The target is a DUF1902 domain-containing protein from Micromonosporaceae.

Target sequence: MSRAYRVIVTREDDAWLADVPDLPGTQTFARNLPSLDANVREAIALTEDLPEGAEVDLAISYEYRTGDA

Starting nanobody, numbered sequentially along its chain: QVQLQESGGGLVQAGGSLRLSCAVSGSVSSIAGVGWYRQAPGKQREFVASILDNGVTIYRDSVKGRFTISRDNAKNTVYLQMNSLKPEDTAVYYCNAETLPARPYGPGDEYWGQGTQVTVSS

Modelled complex:
Amino acid sequence: MSRAYRVIVTREDDAWLADVPDLPGTQTFARNLPSLDANVREAIALTEDLPEGAEVDLAISYEYRTGDA
Amino acid sequence: QVQLQESGGGLVQAGGSLRLSCAVSGSVSSIAGVGWYRQAPGKQREFVASILDNGVTIYRDSVKGRFTISRDNAKNTVYLQMNSLKPEDTAVYYCNAETLPARPYGPGDEYWGQGTQVTVSS
Repeated sequence: MSRAYRVIVTREDDAWLADVPDLPGTQTFARNLPSLDANVREAIALTEDLPEGAEVDLAISYEYRTGDA
Repeated sequence: QVQLQESGGGLVQAGGSLRLSCAVSGSVSSIAGVGWYRQAPGKQREFVASILDNGVTIYRDSVKGRFTISRDNAKNTVYLQMNSLKPEDTAVYYCNAETLPARPYGPGDEYWGQGTQVTVSS
């Protein structure tokens, strides 16, 4: 069973930024996408107080936003 | 220690399809993600799509629904299926591979292919 966390991804300079709208205040960043995914999973696990290791099985739906005004 | 070779580019009419391939060789076990970027003349290189070793995919919003990234682990090859192509998709497409960094928040290693031209005519 999975509930997908929606994660909003943007790019600023040399960093990828991530925000989890359904978990206010859950934000992270990384210098590449594999690291970003790992950091997002850790941030969600911390916010949700999940058991160690449960983050690897999280269902995540990334939405990359390119057009900021 | 990682080599990337793109193929599959070419000239196609608007509405048509192309499939790009990125063959990855060398120290492939260190690769945590493979993706595609593109650059049109006079523009900055832009992210198109990526697939991570855990199967997660990420797409630029302007290609989502038209492009599909996939991986064949037996061939160490990543594909970009491009459907419903538009003239604005015209660019050199670059394959990119990334590793996880040794330290949190540090840079990983990255590798680039030489690029393959995609031209979409009206």

Nothing here has been measured: every structure and every effect on binding is a model's prediction.

## Round 1: positions 52 and 107

Problem: We change the binder from L to W at position 52 and P to L at position 107. L52, in CDR2, rests on target L33, P34 and D37; P107, in CDR3, meets target R31. Is this beneficial, detrimental or neutral?

Solution: Strongly detrimental, by prediction. The model cannot place the binder reliably. The large W ring may crowd the target's helix, though either change could be responsible. The starting design remains our template.

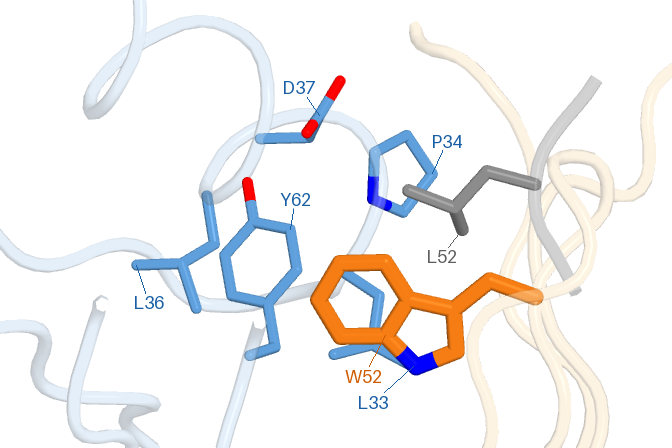
L to W at position 52 near target L33, P34 and D37, with the old side chain gray, the new one orange and target residues blue. Here and below, any dashes link polar atoms that lie close in one sampled model; the text goes by what most predictions agree on, which may be fewer bonds.

## Round 2: positions 57 and 59

Problem: Evaluate the effect on affinity of T to I at position 57 and Y to I at position 59. These CDR2 residues only graze target Y62 and Y64, respectively.

Solution: Predicted affinity increases, and this pair becomes the template. I57 stays marginal, but I59 forms a backbone-to-backbone hydrogen bond with target Y64. Binder D61 now contacts target E63, and binder K64 makes a salt bridge to it. Isoleucine favors an extended backbone, which may help pairing with the target's strand.

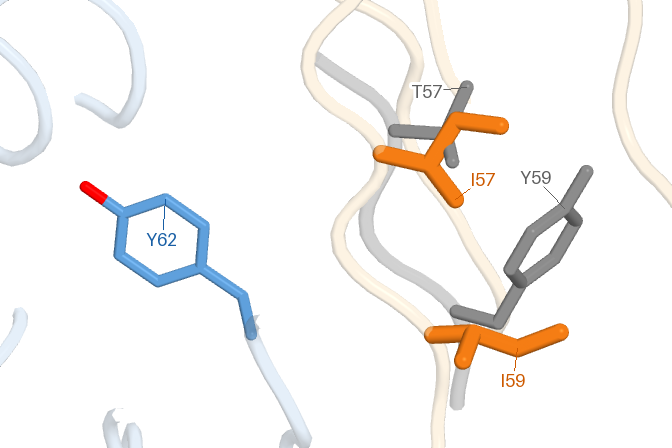
T to I at position 57 and Y to I at position 59, beside target Y62.

## Round 3: positions 52 and 57

Problem: Take L to A at position 52 with I to L at position 57. L52 covers target L33, P34 and D37, while I57 brushes target Y62. Stronger binder, weaker binder or no change?

Solution: A much weaker binder is predicted, so the template stays. A52 keeps L33 and P34 but falls short of D37; L57 remains peripheral. Neighboring contacts rearrange, with binder F47 leaving target L33. The small alanine may underfill its site, although it is not tested alone.

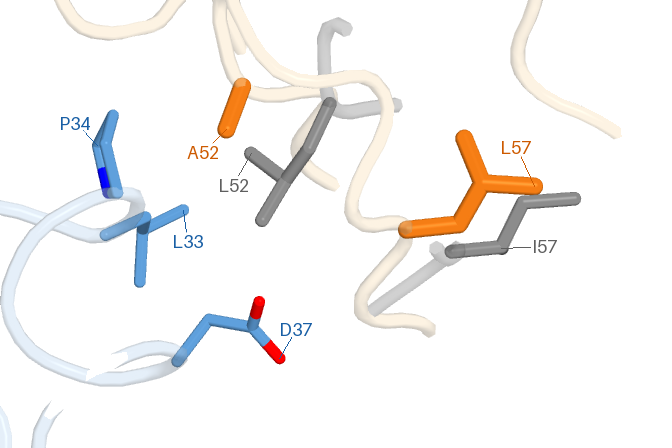
L to A at position 52 and I to L at position 57, with target L33, P34 and D37.

## Round 4: positions 59 and 98

Problem: Suppose we introduce I to W at position 59 and E to S at position 98. I59 pairs with target Y64. E98, in CDR3, touches target N32 and P34 and hydrogen-bonds to the backbone of L33. What happens to binding?

Solution: Modelled binding falls sharply, and we keep the template. W59 retains the backbone pairing, but the salt bridge to target E63 goes. S98 still touches N32 and P34, yet seems too short to bond with L33. Both losses may contribute.

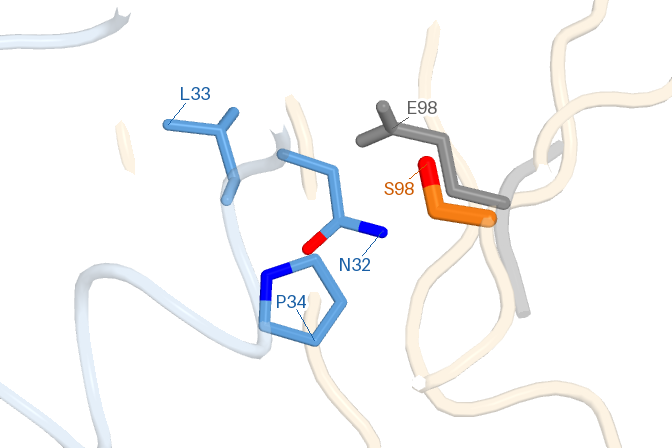
E to S at position 98, with target N32, L33 and P34.

## Round 5: positions 53 and 59

Problem: Which label fits D to S at position 53 with I to Y at position 59: beneficial, detrimental or neutral? D53, in CDR2, has no lasting target contact; I59 bonds to the backbone of target Y64.

Solution: Detrimental, the model says, so neither is kept. S53 also stays clear of the target. Restoring Y59 removes the backbone bond and the contacts with target E63, suggesting that position 59 matters to the gain in round 2.

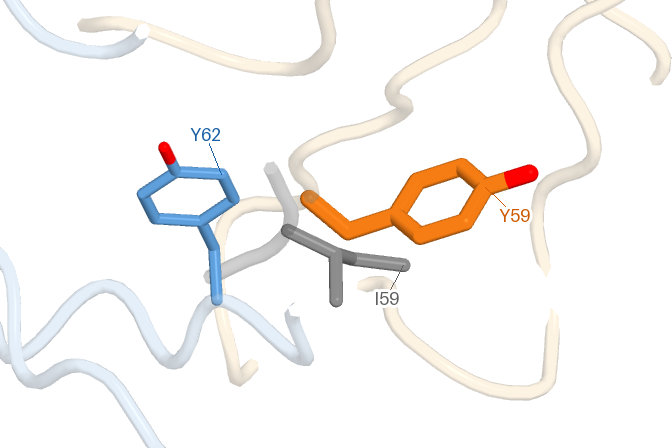
I to Y at position 59, beside target Y62.

## Round 6: position 58

Problem: How does affinity respond to I to Y at position 58? This CDR2 isoleucine lies against target Y62.

Solution: Computed affinity decreases, and the template stands. The binder adopts a different pose, with Y58 against target R11, W16, R65 and T66 and hydrogen-bonded to the backbone of R65. These new contacts apparently do not compensate for leaving the earlier arrangement.

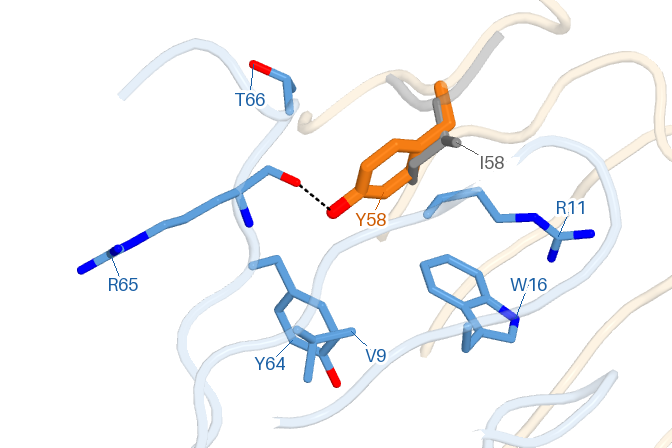
I to Y at position 58, with the old binder laid onto the new pose near target R11, W16, R65 and T66.

## Round 7: positions 100 and 101

Problem: Sort L to T at position 100 with P to N at position 101 as stronger, weaker or unchanged. In CDR3, L100 leans on target P34, and P101 skims target N32 and S35.

Solution: Essentially unchanged in the prediction; we retain the template. Neither new residue holds a contact, and binder T99 and P107 let go of target N32 and R31, respectively. These contacts therefore seem to contribute little.

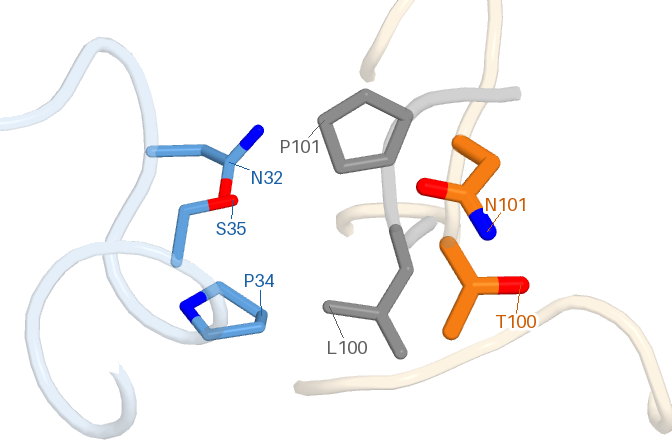
L to T at position 100 and P to N at position 101, near target N32, P34 and S35.

## Round 8: positions 33 and 50

Problem: What happens to binding with G to V at position 33 and S to Y at position 50? G33, in CDR1, just reaches target P34, and S50, in CDR2, just reaches target L33.

Solution: Predicted binding drops steeply, and both are discarded. V33 meets target L33 and P34, and Y50 meets target W16 and L33. However, the pose shifts, and binder A32, F47 and L52 each lose contact with part of the target's helix. The added bulk probably wedges the surfaces apart.

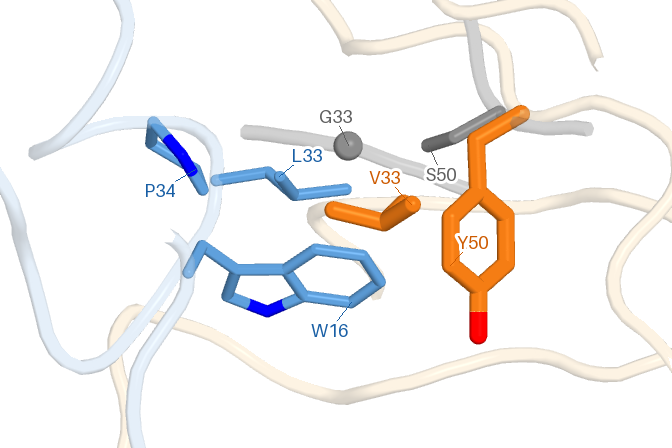
G to V at position 33 and S to Y at position 50, with target W16, L33 and P34.

## Round 9: positions 59 and 105

Problem: Is I to Y at position 59 with Y to G at position 105 beneficial, detrimental or neutral? I59 pairs with target Y64; Y105, in CDR3, lightly touches target R31.

Solution: The predicted effect is detrimental, leaving the template in place. G105 stays at the fringe. As in round 5, both the bond to Y64 and the salt bridge to target E63 disappear, making the shared Y59 the likelier cause.

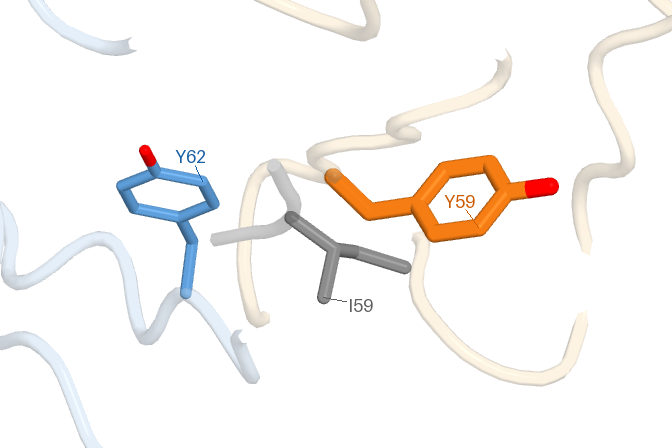
I to Y at position 59, shown with target Y62.

## Round 10: position 50

Problem: Evaluate S to D at position 50, where the binder's serine makes glancing contact with target L33.

Solution: Affinity is expected to decrease, so we keep serine. D50 presses against L33, placing a charge beside a hydrophobic side chain, probably at the cost of shedding water. Farther away, binder I59 loses its bond to target Y64, and binder D61 leaves target E63.

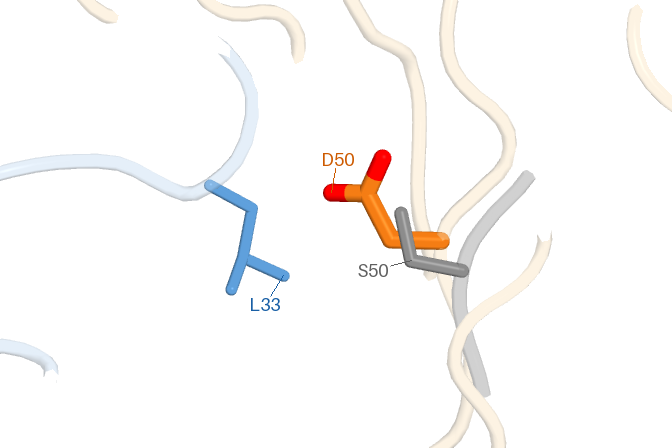
S to D at position 50, beside target L33.

## Round 11: position 52

Problem: Does L to R at position 52 give a stronger binder, a weaker one or no change? The leucine sits on target L33, P34 and D37.

Solution: A far weaker binder is predicted, with no dependable pose, and the template holds. Although D37 offers an opposite charge, L33 and P34 are nonpolar. With the W and A variants in mind, we can infer a preference for a medium-sized hydrophobic residue.

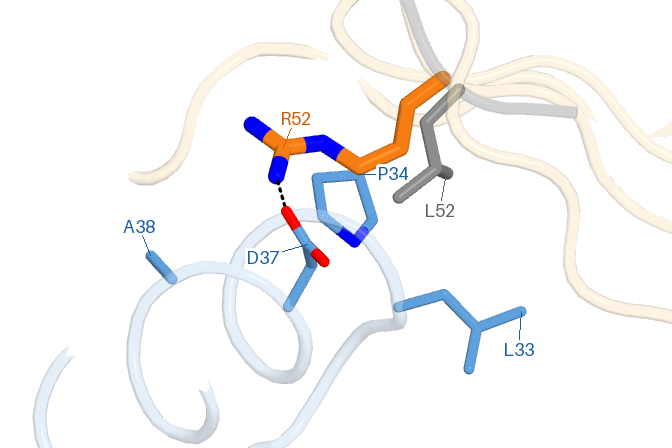
L to R at position 52, near target L33, P34, D37 and A38.

## Round 12: positions 56 and 57

Problem: Now introduce V to D at position 56 and I to F at position 57. V56, in CDR2, contacts target D37 and Y62, while I57 grazes Y62. What happens to binding?

Solution: Binding decreases greatly in the model, which finds no convincing placement; neither change carries forward. Repulsion between binder D56 and target D37 is plausible, but the bulk of F57 may also interfere.

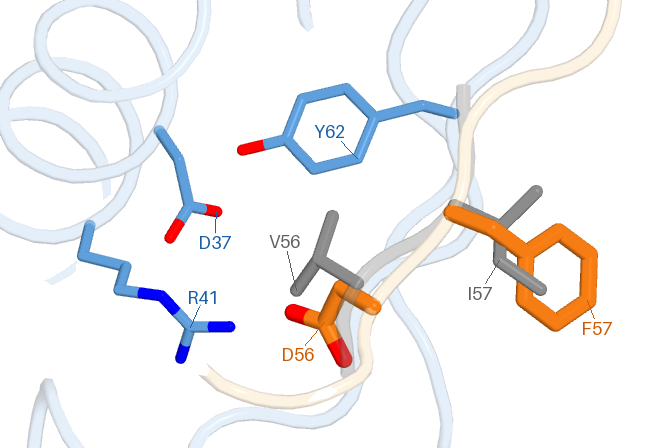
V to D at position 56 and I to F at position 57, laid onto the earlier pose beside target D37, R41 and Y62.

## Round 13: position 56

Problem: Label V to T at position 56 as beneficial, detrimental or neutral. The valine nestles against target D37 and Y62.

Solution: Beneficial, by prediction, and T56 joins the template. It preserves both contacts and adds a hydrogen bond to target R41. Threonine keeps valine's branched shape while supplying an uncharged hydroxyl, which likely suits this partly polar site.

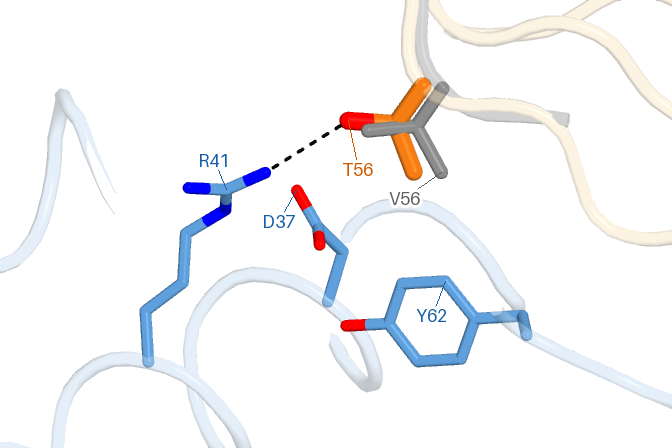
V to T at position 56, with target D37, R41 and Y62.

## Round 14: positions 59 and 99

Problem: What do I to W at position 59 and T to S at position 99 do to affinity? I59 bonds with target Y64; T99, in CDR3, brushes target N32.

Solution: Modelled affinity decreases, so the template is unchanged. W59 keeps its backbone bond and S99 makes one to N32, but binder T56 leaves target D37. The salt bridge to target E63 breaks, as in round 4, hinting that an aromatic residue at 59 disturbs this edge.

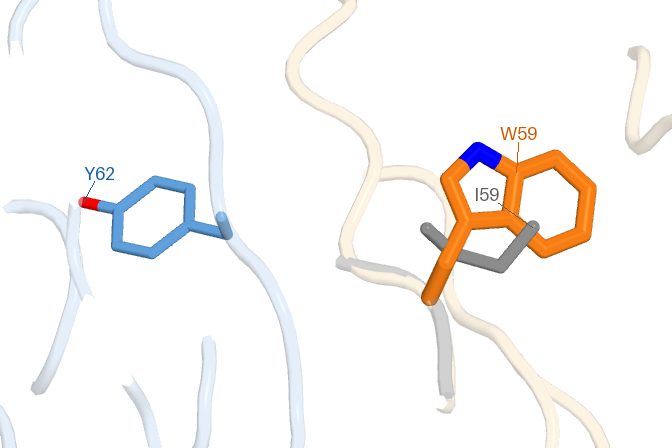
I to W at position 59, beside target Y62.

## Round 15: positions 52 and 54

Problem: Where do L to I at position 52 and N to L at position 54 belong: stronger, weaker or unchanged? L52 spans target L33, P34 and D37, and N54, in CDR2, hydrogen-bonds to D37.

Solution: The predicted binder is much weaker, and we set it aside. I52 touches only L33 and P34, while L54, whose side chain cannot hydrogen-bond, has no stable partner. Losing this hold on D37 probably hurts, though we cannot divide the cost between the changes.

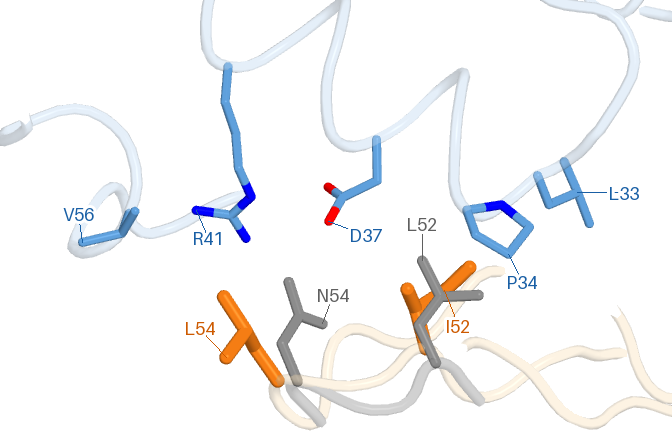
L to I at position 52 and N to L at position 54, near target L33, P34, D37 and R41.

## Round 16: positions 105 and 107

Problem: If we make Y to W at position 105 and P to I at position 107, what happens to binding? Y105 skims target R31. P107 rests on R31 and bonds through its backbone to target N32.

Solution: Predicted binding stays about level, and the template stays too. Both replacements reproduce the old contacts. A light touch and a backbone bond presumably demand little of side-chain identity.

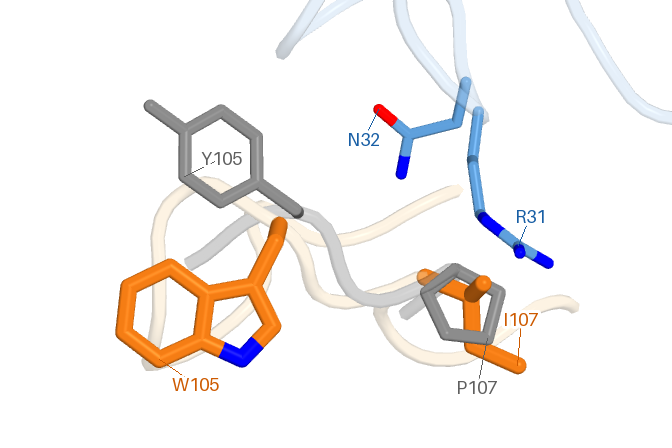
Y to W at position 105 and P to I at position 107, with target R31 and N32.

## Round 17: positions 98 and 106

Problem: Choose beneficial, detrimental or neutral for E to L at position 98 with G to L at position 106. E98 contacts target N32 and P34 and bonds to the L33 backbone; G106, in CDR3, grazes target R31.

Solution: Severely detrimental in the model, so both are dropped. The pose shifts, neither leucine stays in contact, and the salt bridge to target E63 is lost. Together with round 4, this suggests E98 is an anchor, although neither round isolates it.

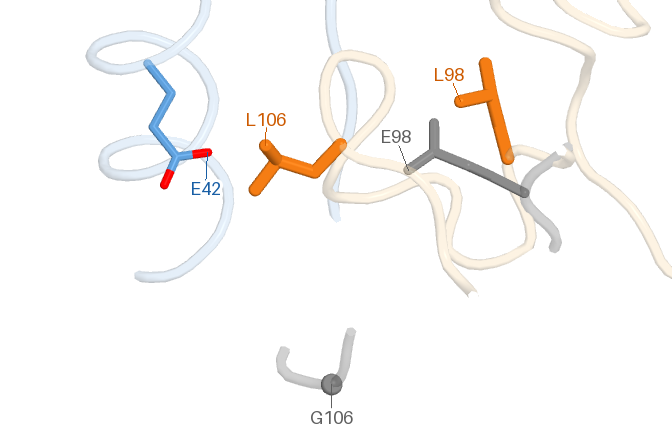
E to L at position 98 and G to L at position 106, with the old binder laid onto the new pose and target E42 drawn.

## Round 18: positions 56 and 58

Problem: Assess affinity after T to P at position 56 and I to L at position 58. T56 touches target D37 and Y62 and bonds to R41; I58 lies against target Y62.

Solution: Computed affinity decreases, and we keep the template. L58 additionally reaches target V9 and L33, but P56 retains only Y62, and binder I59 loses its bond to target Y64. Proline lacks a hydroxyl and constrains the backbone, which may outweigh the extra packing.

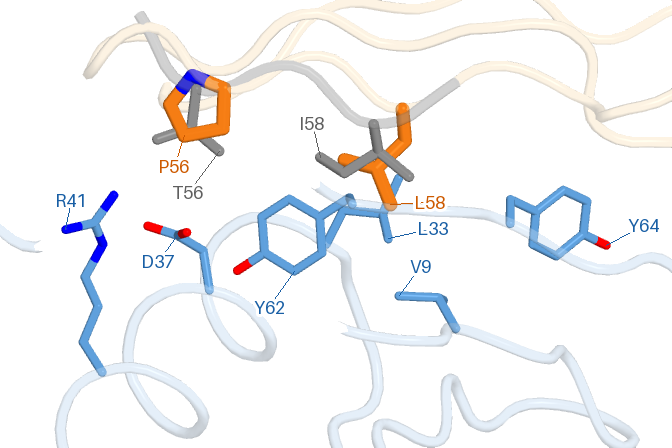
T to P at position 56 and I to L at position 58, among target V9, L33, D37, R41 and Y62.

## Round 19: positions 58 and 106

Problem: Is the binder stronger, weaker or unchanged with I to Y at position 58 and G to S at position 106? I58 contacts target Y62, and G106 brushes target R31.

Solution: Stronger, the model predicts, and both enter the template. Y58 settles among target V9, L33, L36 and Y62, hydrogen-bonding to the backbone of L33 and D37. Binder I59 gains a backbone bond to target Y62, and binder Y105 reaches target F29, while binder L52 and T56 give up target L33 and D37, respectively.

The Y58 ring seems to fill a hydrophobic pocket while its hydroxyl finds polar partners. Yet the same change fares worse in round 6, without T56 or S106. Context evidently matters, and the still marginal contact of S106 does not explain how.

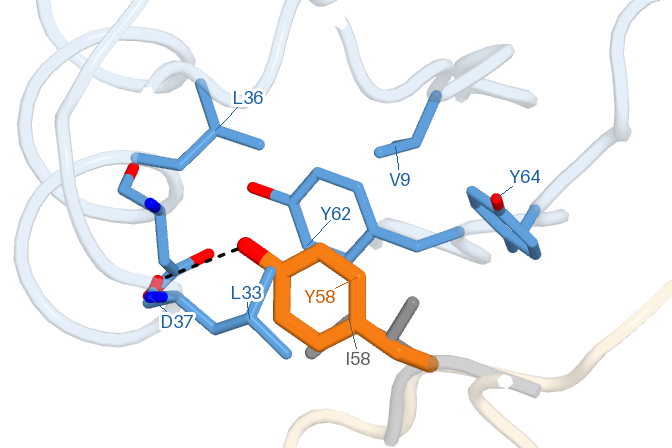
I to Y at position 58, among target V9, L33, L36, D37, Y62 and Y64.

## What this target wants

The best design overall comes from round 19, carries T56, I57, Y58, I59 and S106, and is predicted to bind far better than the start.

Final sequence: QVQLQESGGGLVQAGGSLRLSCAVSGSVSSIAGVGWYRQAPGKQREFVASILDNGTIYIRDSVKGRFTISRDNAKNTVYLQMNSLKPEDTAVYYCNAETLPARPYSPGDEYWGQGTQVTVSS

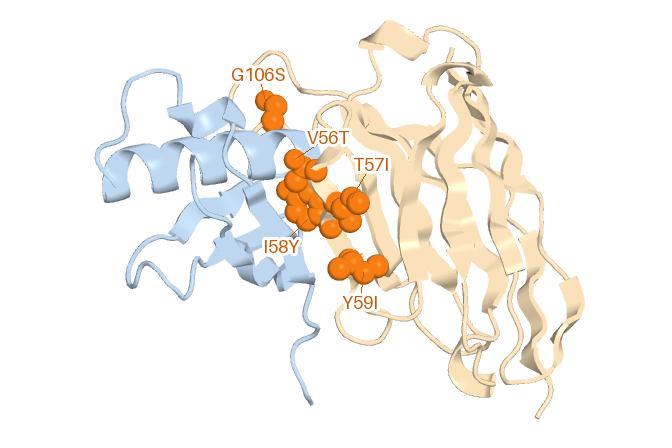
The final complex, with the target pale blue, the binder pale orange and side chains that differ from the start as orange spheres.

Along the target's helix, the predictions favor binder L52 against P34 and D37, a hydrogen-bonding N54 for D37, a small uncharged T56 for R41, and a long, polar E98 reaching the L33 backbone. Between helix and strand, they favor Y58, though only in the company of T56 and S106. Binder F47, never varied, covers target W16, L33 and Y64.

Along the strand, they favor branched, hydrophobic I57 and I59, whose backbones pair with target Y62 and Y64, with binder K64 bridging to target E63. Binder positions 100, 101, 105 and 107 appear more forgiving.

The predictions argue against replacing binder L52 or E98, adding bulk at 33 and 50 together, placing an acid at 50 or 56 or a proline at 56, and using an aromatic residue at 59. Much of this rests on paired changes, so individual preferences remain inferences.